Mutating a nanobody against thioredoxin

The starting design is a 121-residue nanobody that meets thioredoxin, a small redox protein, mainly through CDR3. All structures and binding effects here are predicted by computation, and none is measured.

Target: MALEITDATFDEVVLKSDKPVVVDFWAAWCGPCRMVGPIIEEVSAEYDGKAVVGKVDVDANQEFAAKYGVRNIPTVLVFKNGEIVNRQVGVSPKKVYTDAIDAVL

Starting nanobody: QVQLVESGGGLVQAGGSLRLSCTASGYTGPIDRFAWYRQAPGKERELVAAILKDGTTTYADSVKGRFTISRDNTKNTVSLQMDSLKPEDTAVYYCNAEVFDPEYISIESFWGQGTQVTVSS

Numbering runs sequentially along each chain, without an antibody scheme. Binder R33, L52, E98 and I107 surround target W29. CDR3 makes backbone hydrogen bonds to target R71, I73 and V91, while binder D101 and S106 hydrogen-bond to target N72. Salt bridges join binder R33 to target D59 and binder E108 to target R71. Each mutant is built from, and compared with, the best design so far, called the incumbent.

1. S106→G/I107→N makes a much poorer predicted binder, with no reliable pose. In the starting CDR3, S106 hydrogen-bonds to target N72 and I107 packs against target W29, C30 and P32. Glycine may loosen the loop and asparagine may suit that nonpolar patch badly, but the effects cannot be separated.

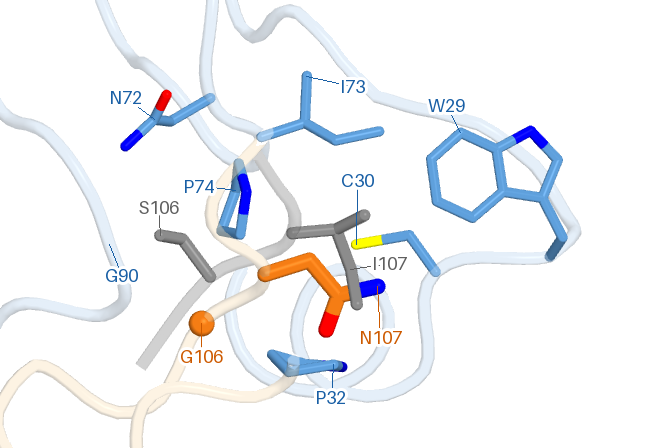
S106→G/I107→N near target W29, C30, P32 and N72, with old side chains gray, new ones orange and target residues blue. Each close-up shows one of several predicted models, with close polar atoms joined by dashes; only those that persist from model to model count as bonds in the text.

2. With E108→L/S109→A, predicted affinity is higher. L108 gives up the salt bridge to target R71 and packs against R71 and N72, while A109 keeps the backbone hydrogen bond to R71. Arginine's long aliphatic stem may make nonpolar contact a good substitute for charge pairing. This mutant becomes the incumbent.

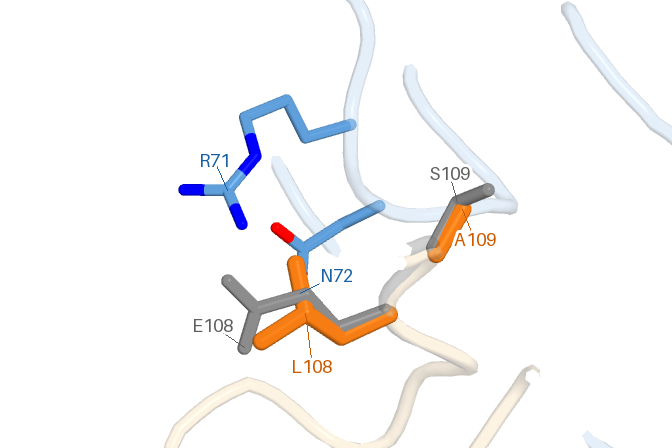
E108→L/S109→A beside target R71 and N72.

3. Y104→R/S106→G lowers predicted affinity sharply and leaves no dependable pose. The mutations remove an aromatic ring resting on target V89 and the hydroxyl that bonds to target N72. S106→G is shared with mutant 1, which casts suspicion on it without isolating it.

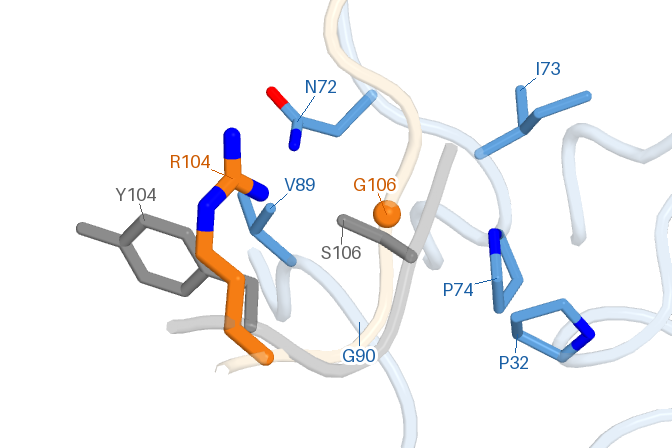
Y104→R/S106→G, overlaid on the earlier pose, near target N72 and V89.

4. I105→F/I107→Q leaves predicted affinity about the same. F105 reaches beyond target V91 to P32 and M35, but binder positions 104 and 105 both lose their backbone hydrogen bonds to V91. Q107 keeps isoleucine's contacts with target W29, C30 and I73 but drops P32. Gains and losses may cancel, and the incumbent stays.

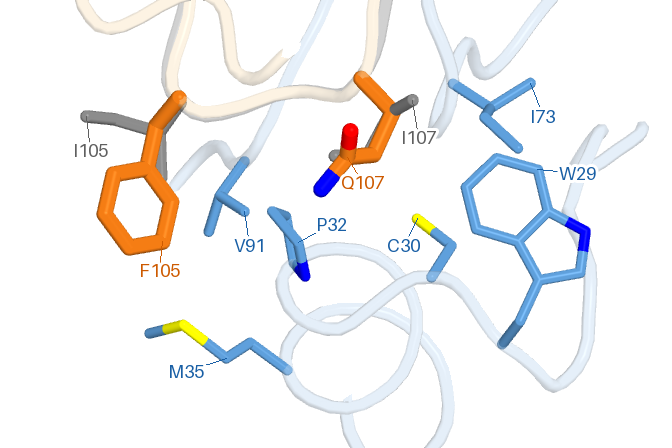
I105→F/I107→Q among target W29, C30, P32, M35 and V91.

5. Y104→H/I107→Q is a better predicted binder. Like tyrosine, H104 packs on target V89 and keeps the backbone bond to V91. Q107 again lets go of target P32, and framework E44 gains contact with target E63. These small shifts do not explain the gain. Both mutations pass into the new incumbent.

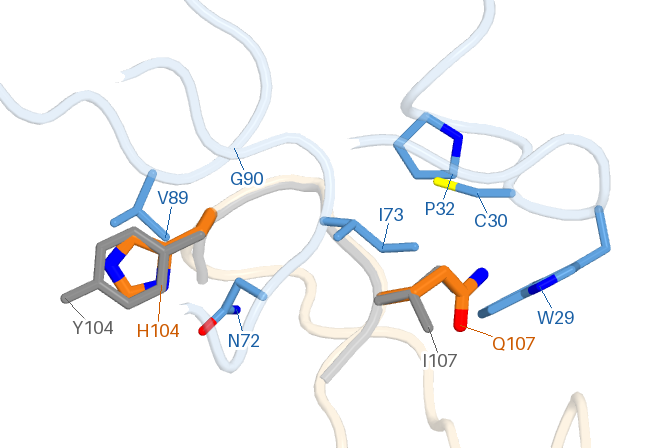
Y104→H/I107→Q near target W29, C30, P32 and V89.

6. Predicted affinity is much lower for R33→N/E98→I. In CDR1, R33 lies against target W29 and pairs with D59, whereas the short, neutral N33 only grazes W29. I98 still packs on that tryptophan. Despite new contacts from binder Q107 and A109, the lost arginine interactions are a plausible cause.

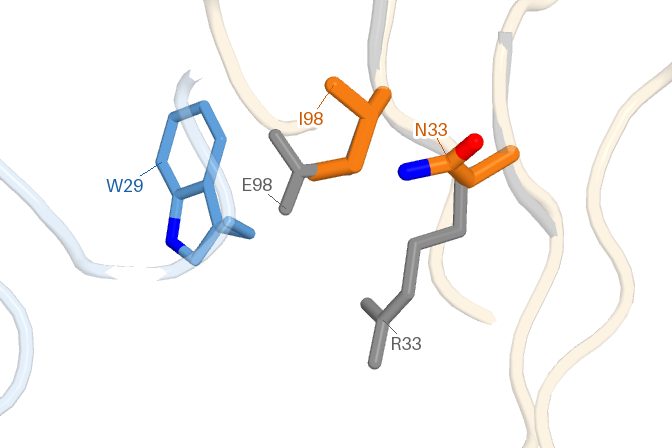
R33→N/E98→I at target W29, with the old binder overlaid on the new pose.

7. S106→Y/Q107→I gives a far poorer predicted binder whose placement is uncertain. Isoleucine at 107 is compatible with a pose in earlier designs, so the likelier trouble is a bulky tyrosine where serine fits against target N72.

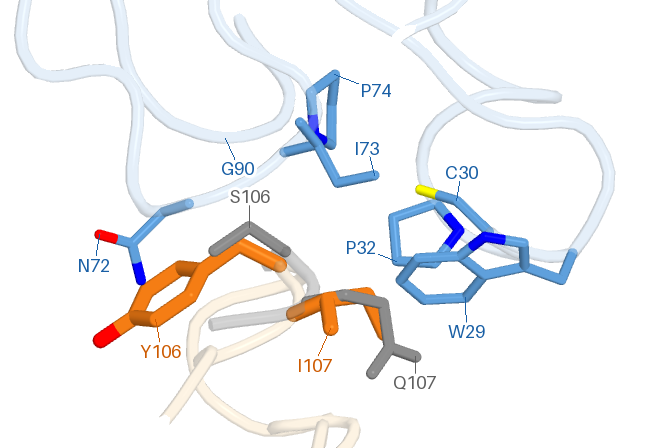
S106→Y/Q107→I near target W29, C30, N72 and I73.

8. For L52→R/F110→M, predicted affinity is far lower, and no convincing pose emerges. In the incumbent, CDR2 residue L52 packs on target W29, while F110 only brushes target R71. A second arginine at W29, alongside binder R33, may be unwelcome, or F110 may support the loop.

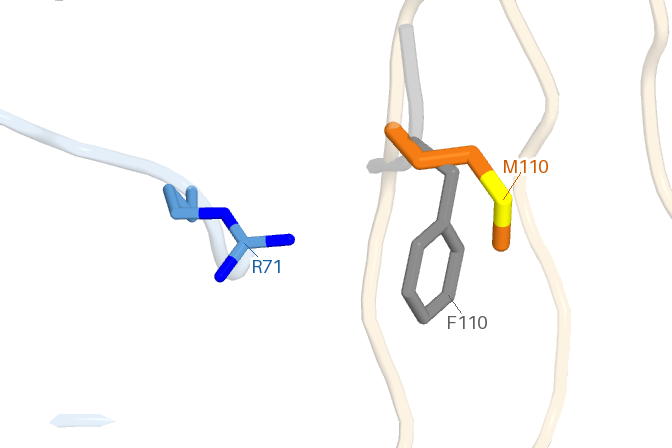
F110→M, overlaid on the earlier pose, beside target R71.

9. I105→Y/L108→R is a much poorer predicted binder. Y105 trades its backbone bond to target V91 for added packing on P32 and M35, as phenylalanine does in mutant 4. R108 brings a positive charge close to target R71 where leucine had packed, so repulsion is a reasonable suspect.

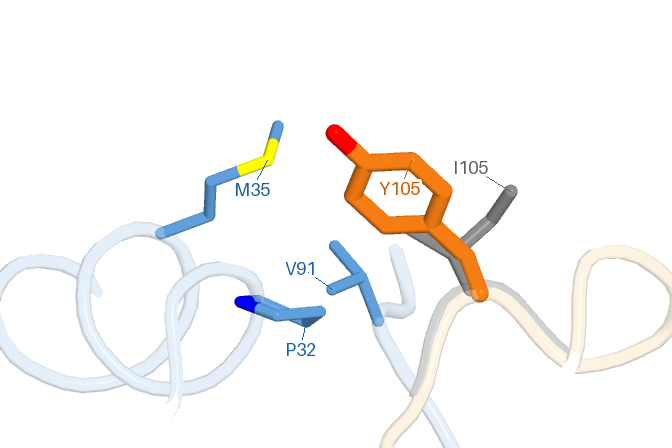
I105→Y against target P32, M35 and V91.

10. D101→T/L108→V brings much lower predicted affinity. T101 scarcely reaches target N72, losing aspartate's hydrogen bond, while V108 still packs on target R71 and N72. The missing bond offers the clearer explanation, though the smaller valine may contribute.

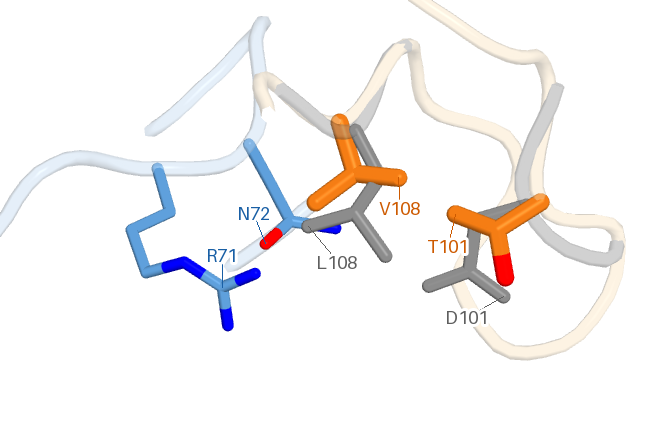
D101→T/L108→V beside target R71 and N72.

11. Predicted affinity is higher with E98→Y/I105→F. Y98 keeps the contact with target W29 and extends to I73, and F105 spreads across target P32, M35 and V91. Binder positions 104 and 105 lose their backbone bonds to V91, and F100 eases off P32, but Q107 and A109 gain packing on target I73 and R71. Broader nonpolar coverage seems to outweigh the losses. The pair is carried forward as the incumbent.

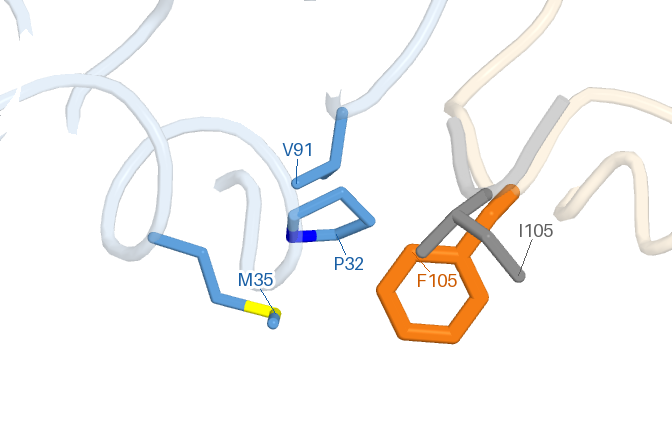
I105→F against target P32, M35 and V91.

12. S106→N/L108→F makes a far poorer predicted binder. N106 preserves the hydrogen bond to target N72, and both new side chains add packing on that residue. However, binder D101 loses its own bond to N72 and H104 leaves target V89. The extra bulk may be displacing neighbors.

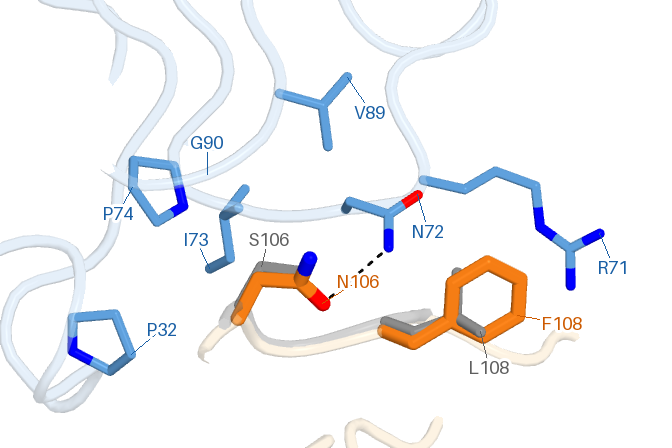
S106→N/L108→F near target R71, N72 and V89.

13. With F105→E/L108→F, predicted affinity is lower. E105 retains target V91 but no longer covers P32 and M35, a nonpolar patch with little to offer a carboxylate. F108 again touches target R71 and N72, and its own effect remains unresolved.

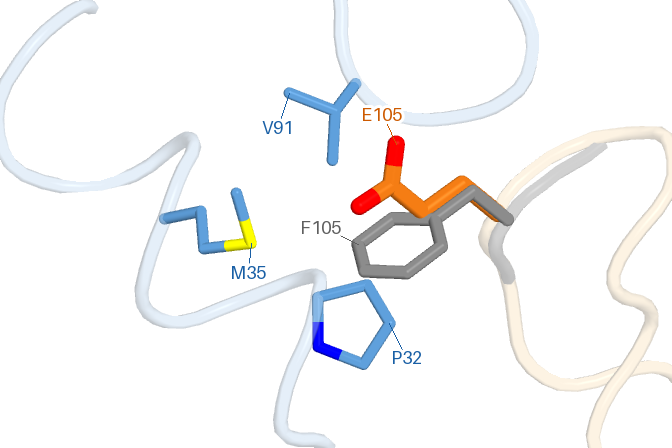
F105→E near target P32, M35 and V91.

14. F105→L/S106→G is a poorer predicted binder. Leucine also covers only target V91, suggesting that reaching P32 and M35 takes a ring as well as hydrophobicity. G106 gives up the hydrogen bond to target N72. Binder H104 regains its backbone bond to V91, apparently too little to compensate.

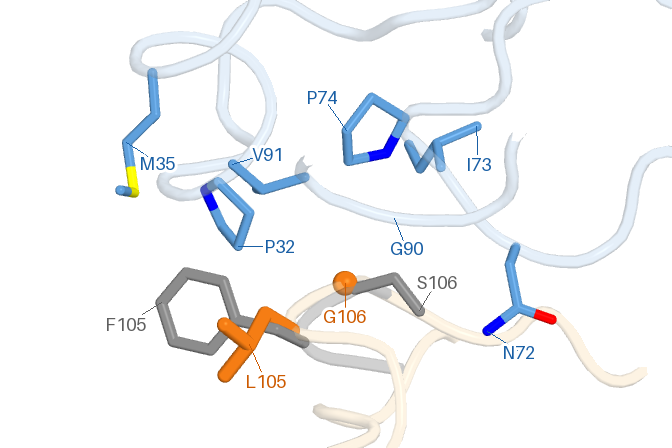
F105→L/S106→G near target P32, M35, N72 and V91.

15. L52→F/F100→A lowers predicted affinity. F52 still packs on target W29, and A100 loses only a faint contact with target P32. Yet binder F105 also comes away from P32 and M35, so F100 may help to position that ring.

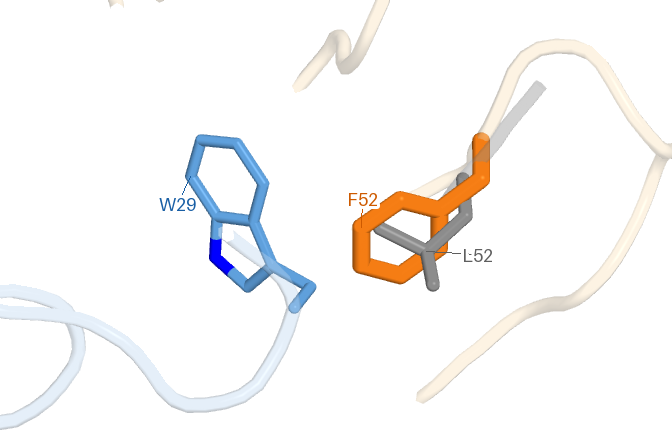
L52→F beside target W29.

16. The L52→G/Y98→N mutant is a poorer predicted binder. G52 has no side chain to lay against target W29, and N98 touches W29 but falls short of I73. Binder Q107 and A109 also lose their packing on target I73 and R71. Thinner coverage around the tryptophan probably accounts for the decline.

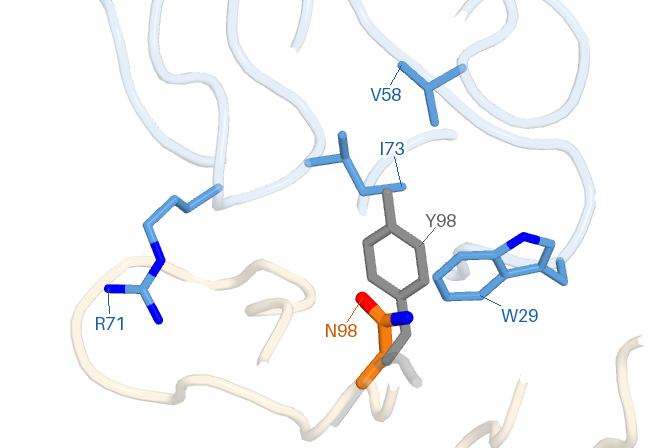
Y98→N near target W29, R71 and I73.

17. Predicted affinity is much lower for F100→V/L108→D. Although opposite in charge to target R71, D108 forms no salt bridge and abandons leucine's packing there. It hydrogen-bonds to target N72 instead, while binder D101 loses that bond. V100 makes no lasting contact, and binder F105 again leaves target P32 and M35, consistent with a supporting role for F100.

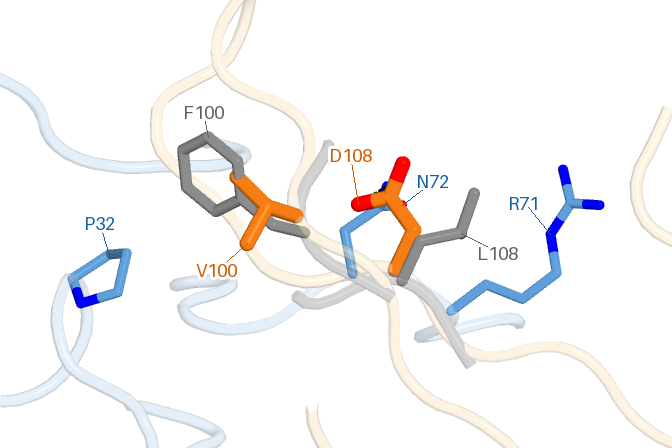
F100→V/L108→D near target P32, R71 and N72.

18. D32→N/Y98→L yields a far poorer predicted binder. Binder position 32, in CDR1, has no stable target contact with either side chain. L98 packs on target W29 but misses I73. As in mutant 16, binder Y37 loses its bond to the backbone of target D59, and A109 its packing on R71. Tyrosine's reach probably matters, but the contacts do not explain why this drop is larger.

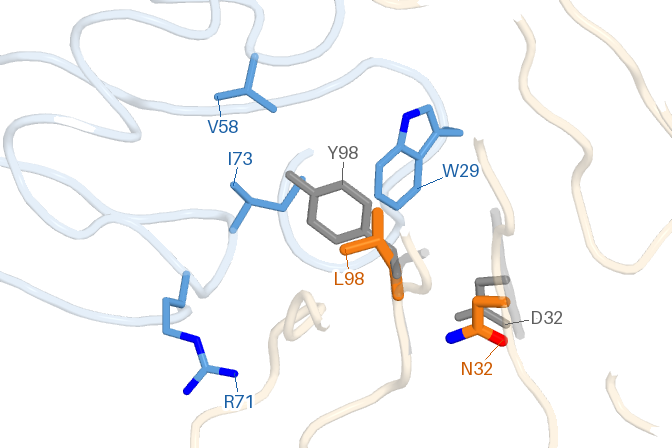
D32→N/Y98→L near target W29, R71 and I73.

The best design is mutant 11, carrying E98→Y/Y104→H/I105→F/I107→Q/E108→L/S109→A. Its predicted affinity is much higher than that of the starting design, and its interface is modelled with confidence.

Final nanobody: QVQLVESGGGLVQAGGSLRLSCTASGYTGPIDRFAWYRQAPGKERELVAAILKDGTTTYADSVKGRFTISRDNTKNTVSLQMDSLKPEDTAVYYCNAYVFDPEHFSQLAFWGQGTQVTVSS

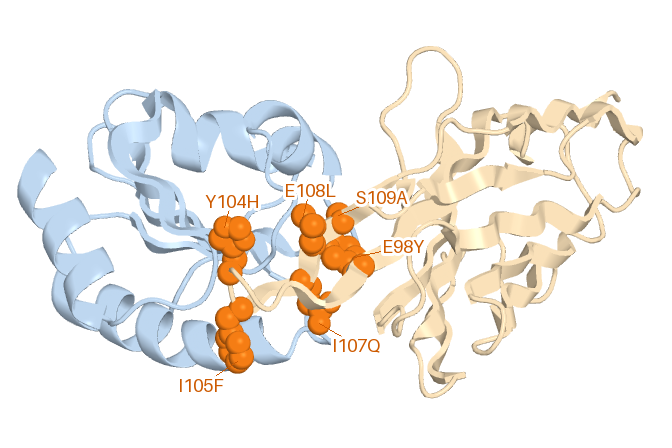
The final complex, with the target pale blue, the binder pale orange and side chains that differ from the start as orange spheres.

Because the mutations come in pairs, preferences at single positions are inferences. The predictions favor enclosing target W29 with binder R33, which also pairs with target D59, a hydrophobic residue at 52, and tyrosine at 98, which reaches target I73. They favor phenylalanine at binder 105 across target P32, M35 and V91, apparently supported by F100, and histidine at 104 on target V89.

Along target R71 to I73, the favored arrangement is binder D101 and a small S106 hydrogen-bonding to N72, leucine at 108 against R71, and backbone hydrogen bonds from Q107 and A109. The predictions argue against either charge in place of L108, glycine or larger residues at 106, arginine at 52 or 104, and smaller side chains at 33, 98, 100 and 105.